Q: The target is leucine–tRNA ligase from Eubacteriales, possibly just one domain: MLESSLHKAIKKVGEDIVQLKMNTAIATLMSLINEIDNAGGVTKEEFRIFLLLLNPFAPHITEELWQMAGFEGQIAHAAWPVYDEAKCHDAEVEIAVQVCGKVRGRVVIAADLDGASAIAAAKQAAGIPEQLAGKAVVKEIYVPGKLVNIVVK

The starting binder is a 68-residue minibinder: SLWSKFREAMKLFLKYLKDEGITEFTSEEELEEAIERMQGGVEARFYDRLMRSYDDMEGGNDDYIFRN

The predicted pose of the binder on its target:
Amino acid sequence: MLESSLHKAIKKVGEDIVQLKMNTAIATLMSLINEIDNAGGVTKEEFRIFLLLLNPFAPHITEELWQMAGFEGQIAHAAWPVYDEAKCHDAEVEIAVQVCGKVRGRVVIAADLDGASAIAAAKQAAGIPEQLAGKAVVKEIYVPGKLVNIVVK
Amino acid sequence: SLWSKFREAMKLFLKYLKDEGITEFTSEEELEEAIERMQGGVEARFYDRLMRSYDDMEGGNDDYIFRN
């Protein structure tokens, strides 16, 4: 959750600085703080990265926080953080889980989850094992981003 | 929570940076001038507030600002 927000922020802030779009870089940092709240706080490594992204805009404050948090060296000499494009994707989606065409539950999955894994997750969603108990699965259908339908007899 | 106090101070600081002088720039010269202004004014204004909020978090318990 926070991992994808952090990689997106590394990418966006870096692009904005190269393009001299400092206002949008600051807005991205403000959004990142909200994502940190959603995650319940920040790990030390995540804080290190946050300071690196903030440093161009607040060199004195970030250097002091860097020292107080116990990071080595000076922030001005630290390497810019590296983002992983594969991790820049958000993507959980809530989908309906149907049994014989009737919605019986819901599950949150990665939006790019493969169909076999999406079906497996749907079969374990709350209430679904009970709907399947004692029945033979005839057909399993995943409609990406929308639903899984499990047909039983 | 202790992170909550630091977060509030940081959000206020970022808002002030955005409002007081960070804009889109058309040249590196404009950017350098804006940074000099920030170093001489905005950062100094928020320094003590941010440092105090960080220190308060450390004194709260063994779980300071970082989640595990």
């Amino acid at each position: 959750m926070l991992e994808s927000s952090l990689h997106k922020a590394i990418k966006k802030v870096g692009e904005d600085i190269v393009q001299l779009k400092m206002n949008t870089a600051i807005a991205t940092l403000m959004s990142l703080i909200n994502e940190i709240d959603n995650a319940g706080g920040v790990t030390k490594e995540e804080f290190r990265i946050f300071l690196l992204l903030l440093n161009p805009f607040a060199p004195h404050i970030t250097e002091e926080l860097w020292q107080m948090a116990g990071f080595e060296g000076q922030i001005a000499h630290a390497a810019w953080p590296v983002y992983d494009e594969a991790k820049c994707h958000d993507a959980e989606v809530e989908i309906a889980v149907q049994v014989c065409g009737k919605v019986r539950g819901r599950v949150v999955i990665a939006a790019d989850l493969d169909g076999a894994s999406a079906i497996a997750a749907a079969k374990q969603a709350a209430g679904i094992p009970e709907q399947l108990a004692g029945k033979a699965v005839v057909k399993e259908i995943y409609v990406p981003g929308k639903l899984v339908n499990i047909v039983v007899k | 929570s202790l992170w909550s106090k630091f977060r509030e101070a940081m959000k206020l600081f970022l808002k002030y940076l955005k409002d007081e002088g960070i804009t889109e720039f058309t040249s590196e010269e404009e950017l350098e001038e804006a940074i000099e202004r920030m170093q001489g004014g905005v950062e100094a204004r928020f320094y003590d507030r941010l440092m105090r909020s960080y220190d308060d978090m450390e004194g709260g318990n063994d779980d300071y600002i970082f989640r595990n």

Where do they meet?

A: Two binder helices, loops and a strand cover a mostly helical target surface, including hydrophobic Met22, Ile26, Ile33, Phe47, Ile61 and Leu65, charged Asp37 and Glu64, and a strand around Val42. All structures and outcomes here are computed predictions, not measurements.

Q: The first step swaps binder Phe25 to Leu and Arg67 to Asn. Phe25 touches target Leu20 and Met22; Arg67 lies along target Gly41 to Thr43 and salt-bridges Glu46. Tell me whether this affects binding.

A: It seems to: predicted binding weakens, with no reliable placement of the binder. Either shortened side chain could be responsible.

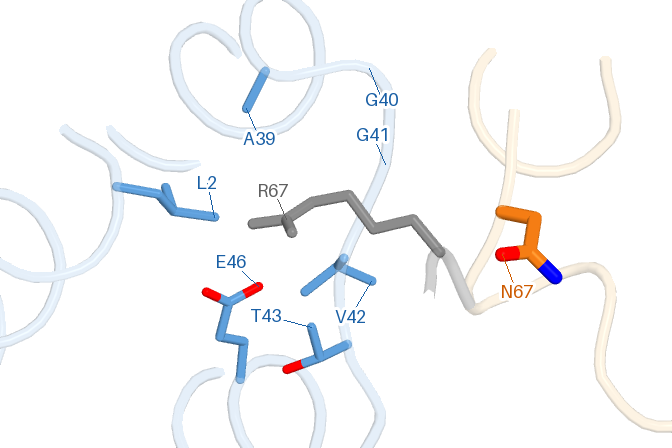
Arg67 to Asn near target Val42 and Glu46, with the old side chain gray, the new orange and target residues blue. Throughout, dashed lines are the polar contacts of just the one model drawn; the text counts only contacts that most of the models share.

Q: Binder Met10 sits against target Ile33, Phe50 and Leu54, and Tyr47 hydrogen-bonds to target Glu64. Is Met10 to Phe with Tyr47 to Arg likely to strengthen binding?

A: No, probably neutral, so the start remains the running best. Phe10 trades Ile33 for target Phe47 and Leu65, while Arg47 touches Glu64 without the hydrogen bond. Gains and losses may cancel.

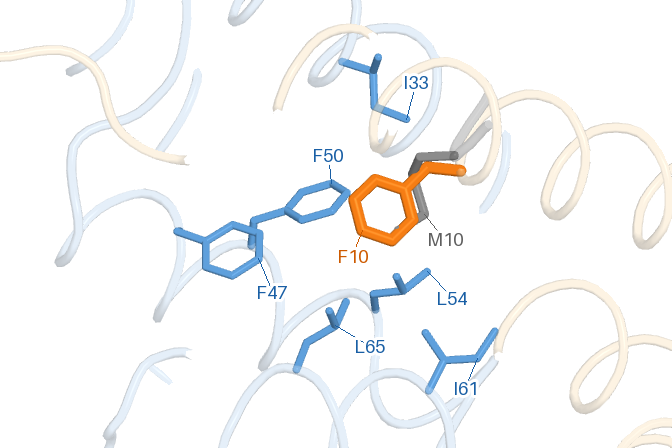
Met10 to Phe among target Phe47, Phe50, Leu54 and Leu65.

Q: Binder Thr26 grazes target Leu20, and Arg67 pairs with the target strand. If the binder carried Thr26 to Trp and Arg67 to Val, would binding get stronger?

A: No, it is predicted to weaken instead, and the binder's position becomes uncertain. Valine cannot form a salt bridge and tryptophan adds bulk, but neither effect is isolated.

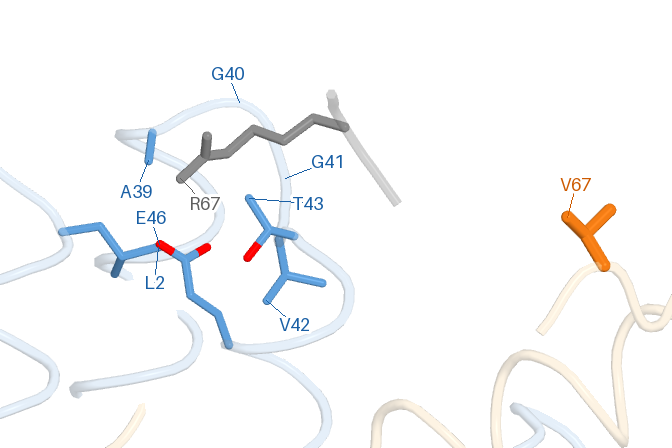
Arg67 to Val, overlaid on the earlier pose, near target Val42 and Glu46.

Q: Binder Lys18 touches target Asn23, and Leu50 meets target Ile61. Predict the direction in which Lys18 to Glu with Leu50 to Gly shifts affinity.

A: Downward; affinity likely drops, and no dependable complex emerges. Glycine removes a hydrophobic contact and tends to loosen helices, though the charge reversal may also matter.

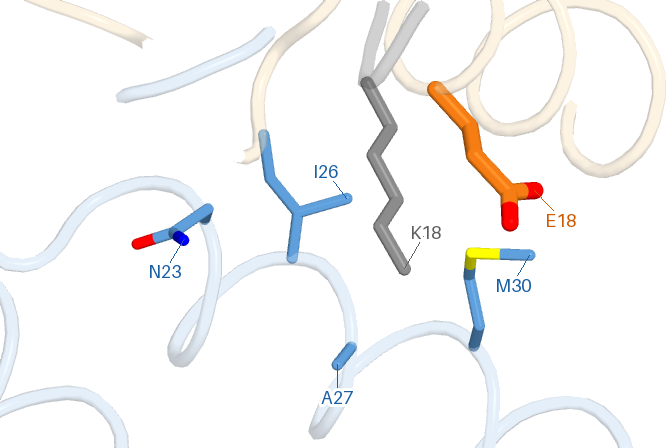
Lys18 to Glu beside target Asn23 and Ile26.

Q: Binder Phe13 rests on target Ala58 and Ile61, while Glu28 brushes target Leu20. If Phe13 to Gln and Glu28 to Asn were the only differences from the running best, would binding remain the same?

A: No, it would be expected to decrease. The binding arrangement is unresolved, but a polar amide plausibly suits that greasy patch less than a ring does.

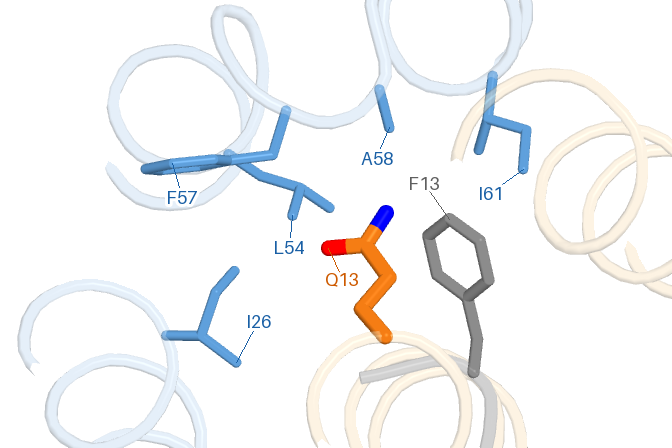
Phe13 to Gln, overlaid on the earlier pose, near target Ala58 and Ile61.

Q: Back at the binder positions facing target Phe50 and Glu64, does Met10 to Trp with Tyr47 to Arg strengthen the hold?

A: No, modelled binding gets weaker, without a trustworthy pose. Only position 10 differs from the neutral Phe10 variant, which suggests tryptophan is too bulky there.

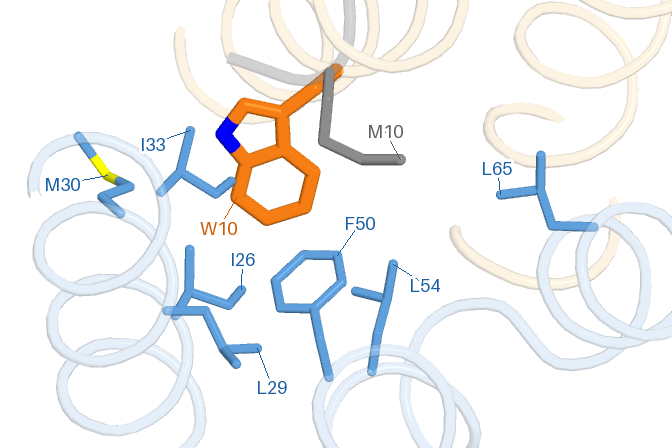
Met10 to Trp among target Ile33, Phe50 and Leu54.

Q: Next, binder Met10 to Ile, in that same pocket, comes with Glu43 to Asp. Glu43 hydrogen-bonds to the backbone of target His60 and Ile61. Tell me whether binding changes.

A: It seems to: predicted binding weakens, leaving the placement unclear. Aspartate may fall short of that backbone, or branched isoleucine may fit the pocket poorly.

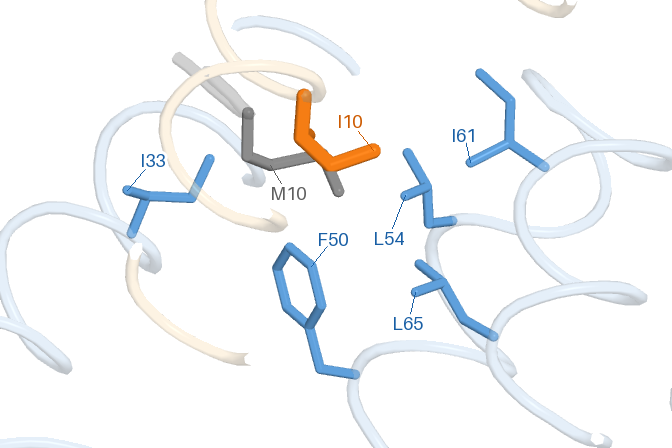
Met10 to Ile near target Ile33, Phe50 and Leu54.

Q: Binder Leu31 contacts target Met22, and Gln39 contacts target Pro59. Is Leu31 to Tyr with Gln39 to Arg likely to strengthen binding?

A: Yes, likely by a lot, and this becomes the running best. Tyr31 keeps Met22 and hydrogen-bonds to the backbone of target Pro56, while Arg39 hydrogen-bonds to target His60. Binder Thr23 also gains backbone bonds to target Met22 and Asn23. The longer side chains apparently reach new polar partners, though their shares are unknown.

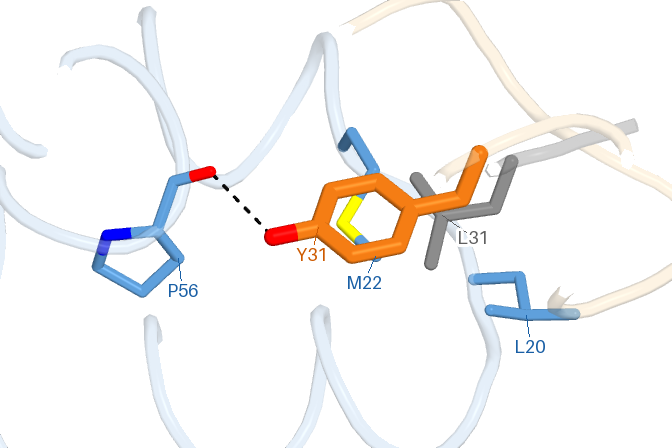
Leu31 to Tyr beside target Met22 and Pro56.

Q: Binder Gly59 has no steady partner, and Arg67 still holds the target strand and Glu46. With Gly59 to Asn and Arg67 to Ile, would binding get stronger?

A: Yes, it is predicted to get much stronger, and both swaps join the running best. Asn59 has no steady partner either, and Ile67 only skims target Gly40 and Gly41. Yet binder Asp63 gains a backbone bond to target Lys44, and Tyr64 meets target Thr43, suggesting the tail resettles. The Glu46 salt bridge looks dispensable here. The earlier Asn67 and Val67 came with other swaps on another background, so isoleucine alone cannot be credited.

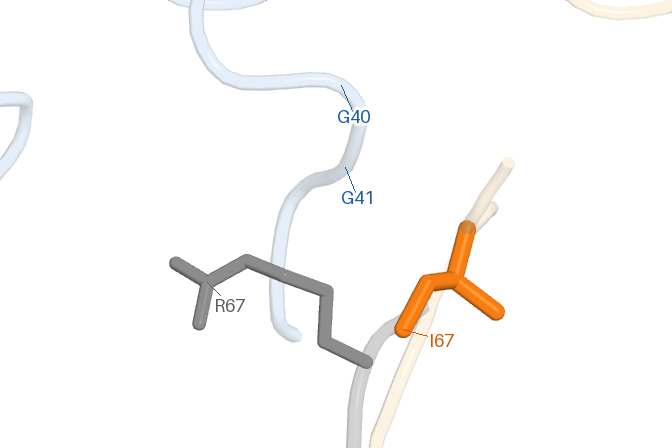
Arg67 to Ile near target Gly40 and Gly41, with the old binder overlaid on the new pose.

Q: Binder Arg7 touches target Ile33 and salt-bridges Asp37; Ile22 nestles against target Met22 and Ile26. Which way do Arg7 to Ile and Ile22 to Glu shift affinity?

A: Downward; affinity likely drops sharply. Ile7 keeps its neighbors but loses the salt bridge, and Glu22 only grazes target Met22 and Asn23. Removing a useful charge and putting another on a hydrophobic patch could both hurt.

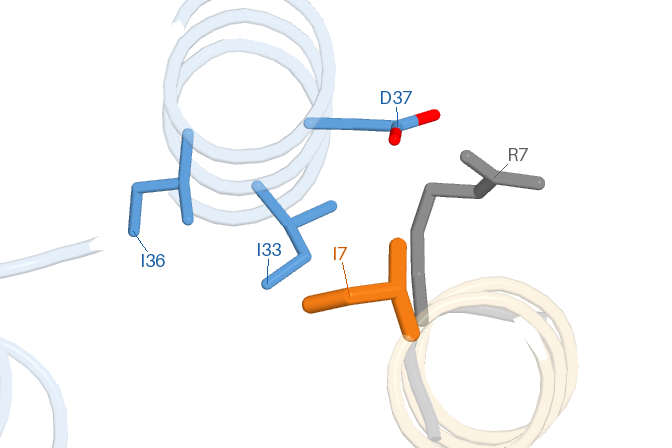
Arg7 to Ile beside target Ile33 and Asp37.

Q: Binder Phe6 lies against target Phe47 and Leu65, and Asn61 brushes target Lys44. If Phe6 to Val and Asn61 to Pro were the only differences, would binding remain the same?

A: No, computed binding falls steeply, and no convincing pose remains. Valine may leave a hydrophobic gap, and proline may constrain the loop.

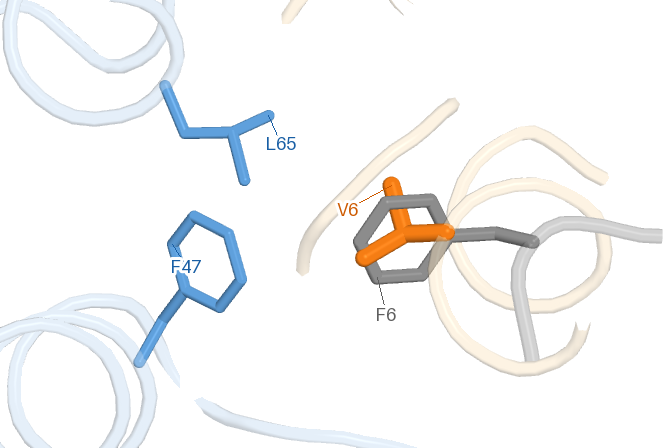
Phe6 to Val near target Phe47 and Leu65.

Q: Binder Tyr54 contacts target Phe47, Leu65, Met68 and Ala69. Does Tyr54 to Phe, with Arg7 to Ile opposite target Asp37, strengthen the hold?

A: No, predicted binding gets much weaker. Phe54 keeps the same partners, but Arg7's salt bridge goes, as do hydrogen bonds from binder Trp3 to Asp37 and Lys11 to target Asn34. Those polar losses are plausible causes, though the missing hydroxyl may count too.

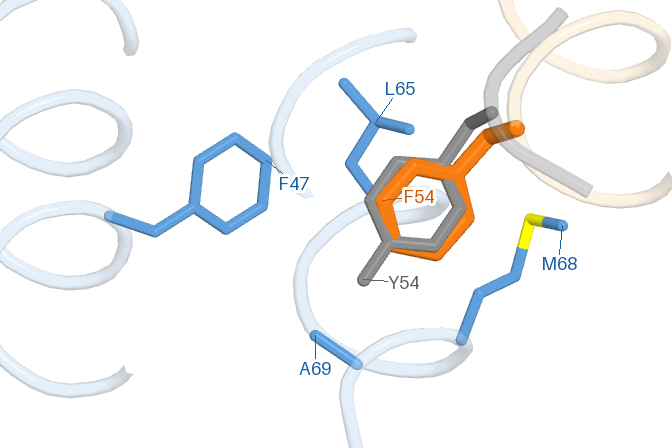
Tyr54 to Phe among target Phe47, Leu65, Met68 and Ala69.

Q: Binder Lys15 skims target Met30, and Lys18 now touches target Asn23 and Ile26. Tell me whether Lys15 to Leu with Lys18 to Ile affects binding.

A: It seems to: modelled binding weakens greatly. Leu15 still just skims Met30, and Ile18 keeps Ile26 but loses Asn23. Elsewhere, binder Asp63 loses its bond to target Lys44. Lysine may suit this partly polar edge better, but the local contacts hardly explain so large a drop.

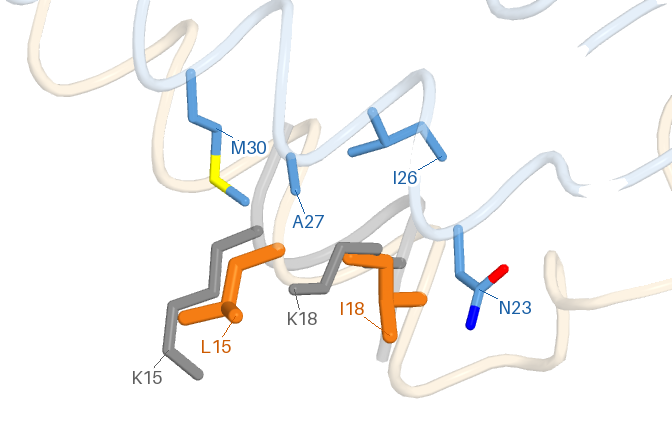
Lys18 to Ile and Lys15 to Leu near target Asn23, Ile26 and Met30.

Q: Is binder Arg7 to Ile, facing target Asp37, likely to strengthen binding alongside Asn61 to Pro, near target Lys44?

A: No, it probably weakens it. Pro61 has no steady contact, and Asp37 again loses its bonds to binder positions 3 and 7. Every Ile7 variant fares worse, which implicates that swap, although it never appears alone.

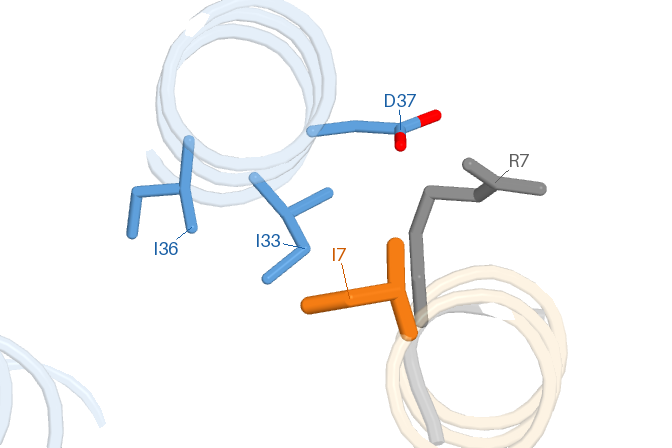
Arg7 to Ile next to target Ile33, Ile36 and Asp37.

Q: Binder Ile35 touches target Phe57 and Pro59; Met51 spans target Ile61, Glu64, Leu65 and Met68. With Ile35 to Phe and Met51 to Leu, would binding get stronger?

A: No, it is expected to weaken substantially. Phe35 trades Pro59 for target Met22, Leu51 loses Ile61 and Met68, and binder Ile22 leaves its hydrophobic patch. The ring may displace that loop, while leucine seems to lack methionine's reach.

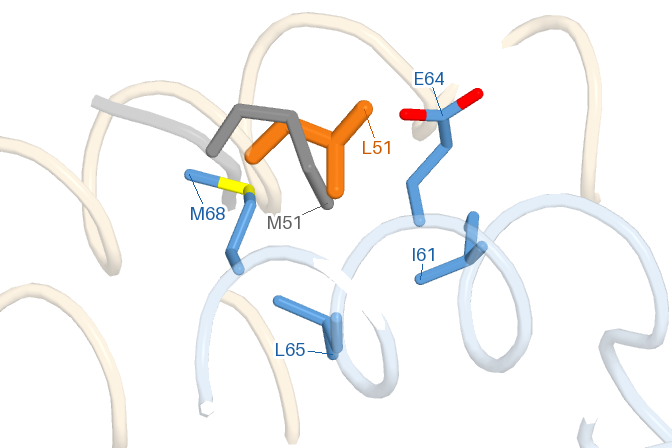
Met51 to Leu near target Ile61, Glu64, Leu65 and Met68.

Q: Binder Tyr64 rests on target Thr43. Ile65 shares a backbone bond with target Val42 and also touches Lys44 and Phe47. Predict how Tyr64 to Leu with Ile65 to Leu shifts affinity.

A: Downward; affinity likely drops a long way. Neither leucine keeps a steady contact. Tyrosine and isoleucine both favor extended backbones, which may help align the strands.

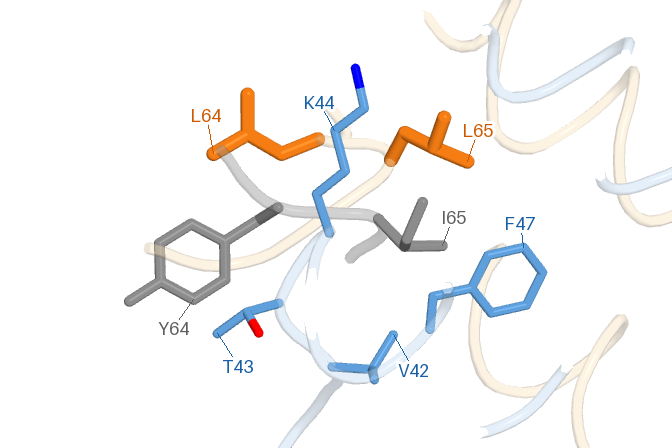
Ile65 to Leu and Tyr64 to Leu near target Val42, Thr43, Lys44 and Phe47.

Q: Binder Arg39 hydrogen-bonds to target His60, and Ile65 pairs with target Val42. If Arg39 to Tyr and Ile65 to Asn were the only differences, would binding remain the same?

A: No, it is predicted to decrease markedly. Tyr39 leaves His60 for target Phe57, and Asn65 disengages while binder Ile67 bonds to Val42. As with Leu65, losing isoleucine may let the strand slip, though the lost His60 bond could contribute.

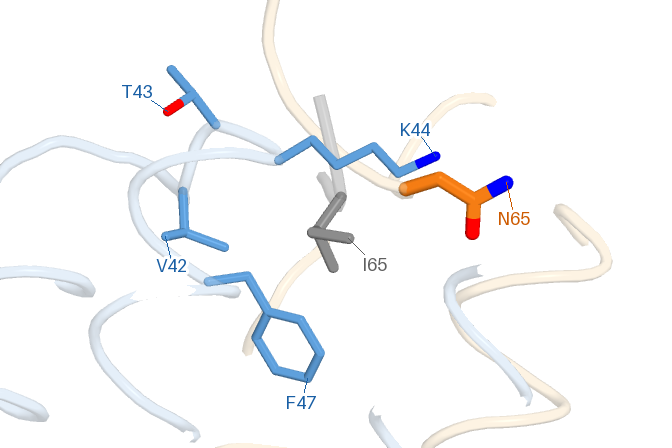
Ile65 to Asn near target Val42, Lys44 and Phe47.

Q: Which design is best overall?

A: The one carrying Leu31 to Tyr, Gln39 to Arg, Gly59 to Asn and Arg67 to Ile, confidently modelled and predicted to bind far better than the start: SLWSKFREAMKLFLKYLKDEGITEFTSEEEYEEAIERMRGGVEARFYDRLMRSYDDMENGNDDYIFIN

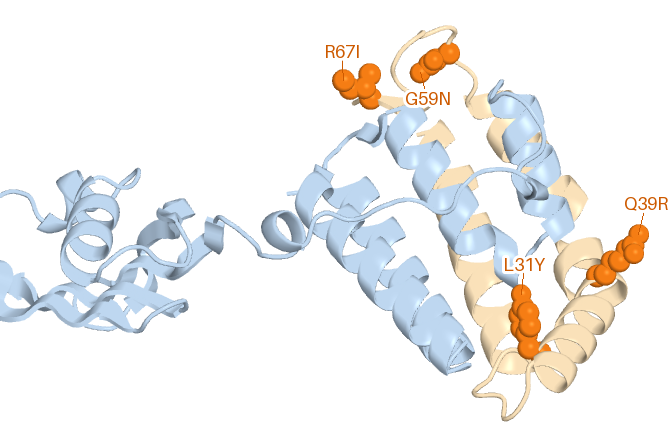
The final complex, target pale blue and binder pale orange, with changed side chains as orange spheres.

Q: What does this target want from a binder?

A: The predictions favor well-fitted hydrophobic side chains at binder Phe6, Met10, Phe13, Ile22, Ile35, Leu50, Met51 and Tyr54, with Phe tolerated at 10 alongside Arg47. Around them, they favor polar groups with reach: binder Arg7 to target Asp37, Tyr31 to the Pro56 backbone, Arg39 to His60, and Glu43 to the His60 and Ile61 backbone. Binder Tyr64 and Ile65 suit pairing with the target strand.

They disfavor tryptophan at 10, shrunken or polar replacements on hydrophobic patches, and hydrophobic replacements for Arg7 or the Lys15 and Lys18 pair. Since the swaps come in pairs, most single-position preferences remain inferences.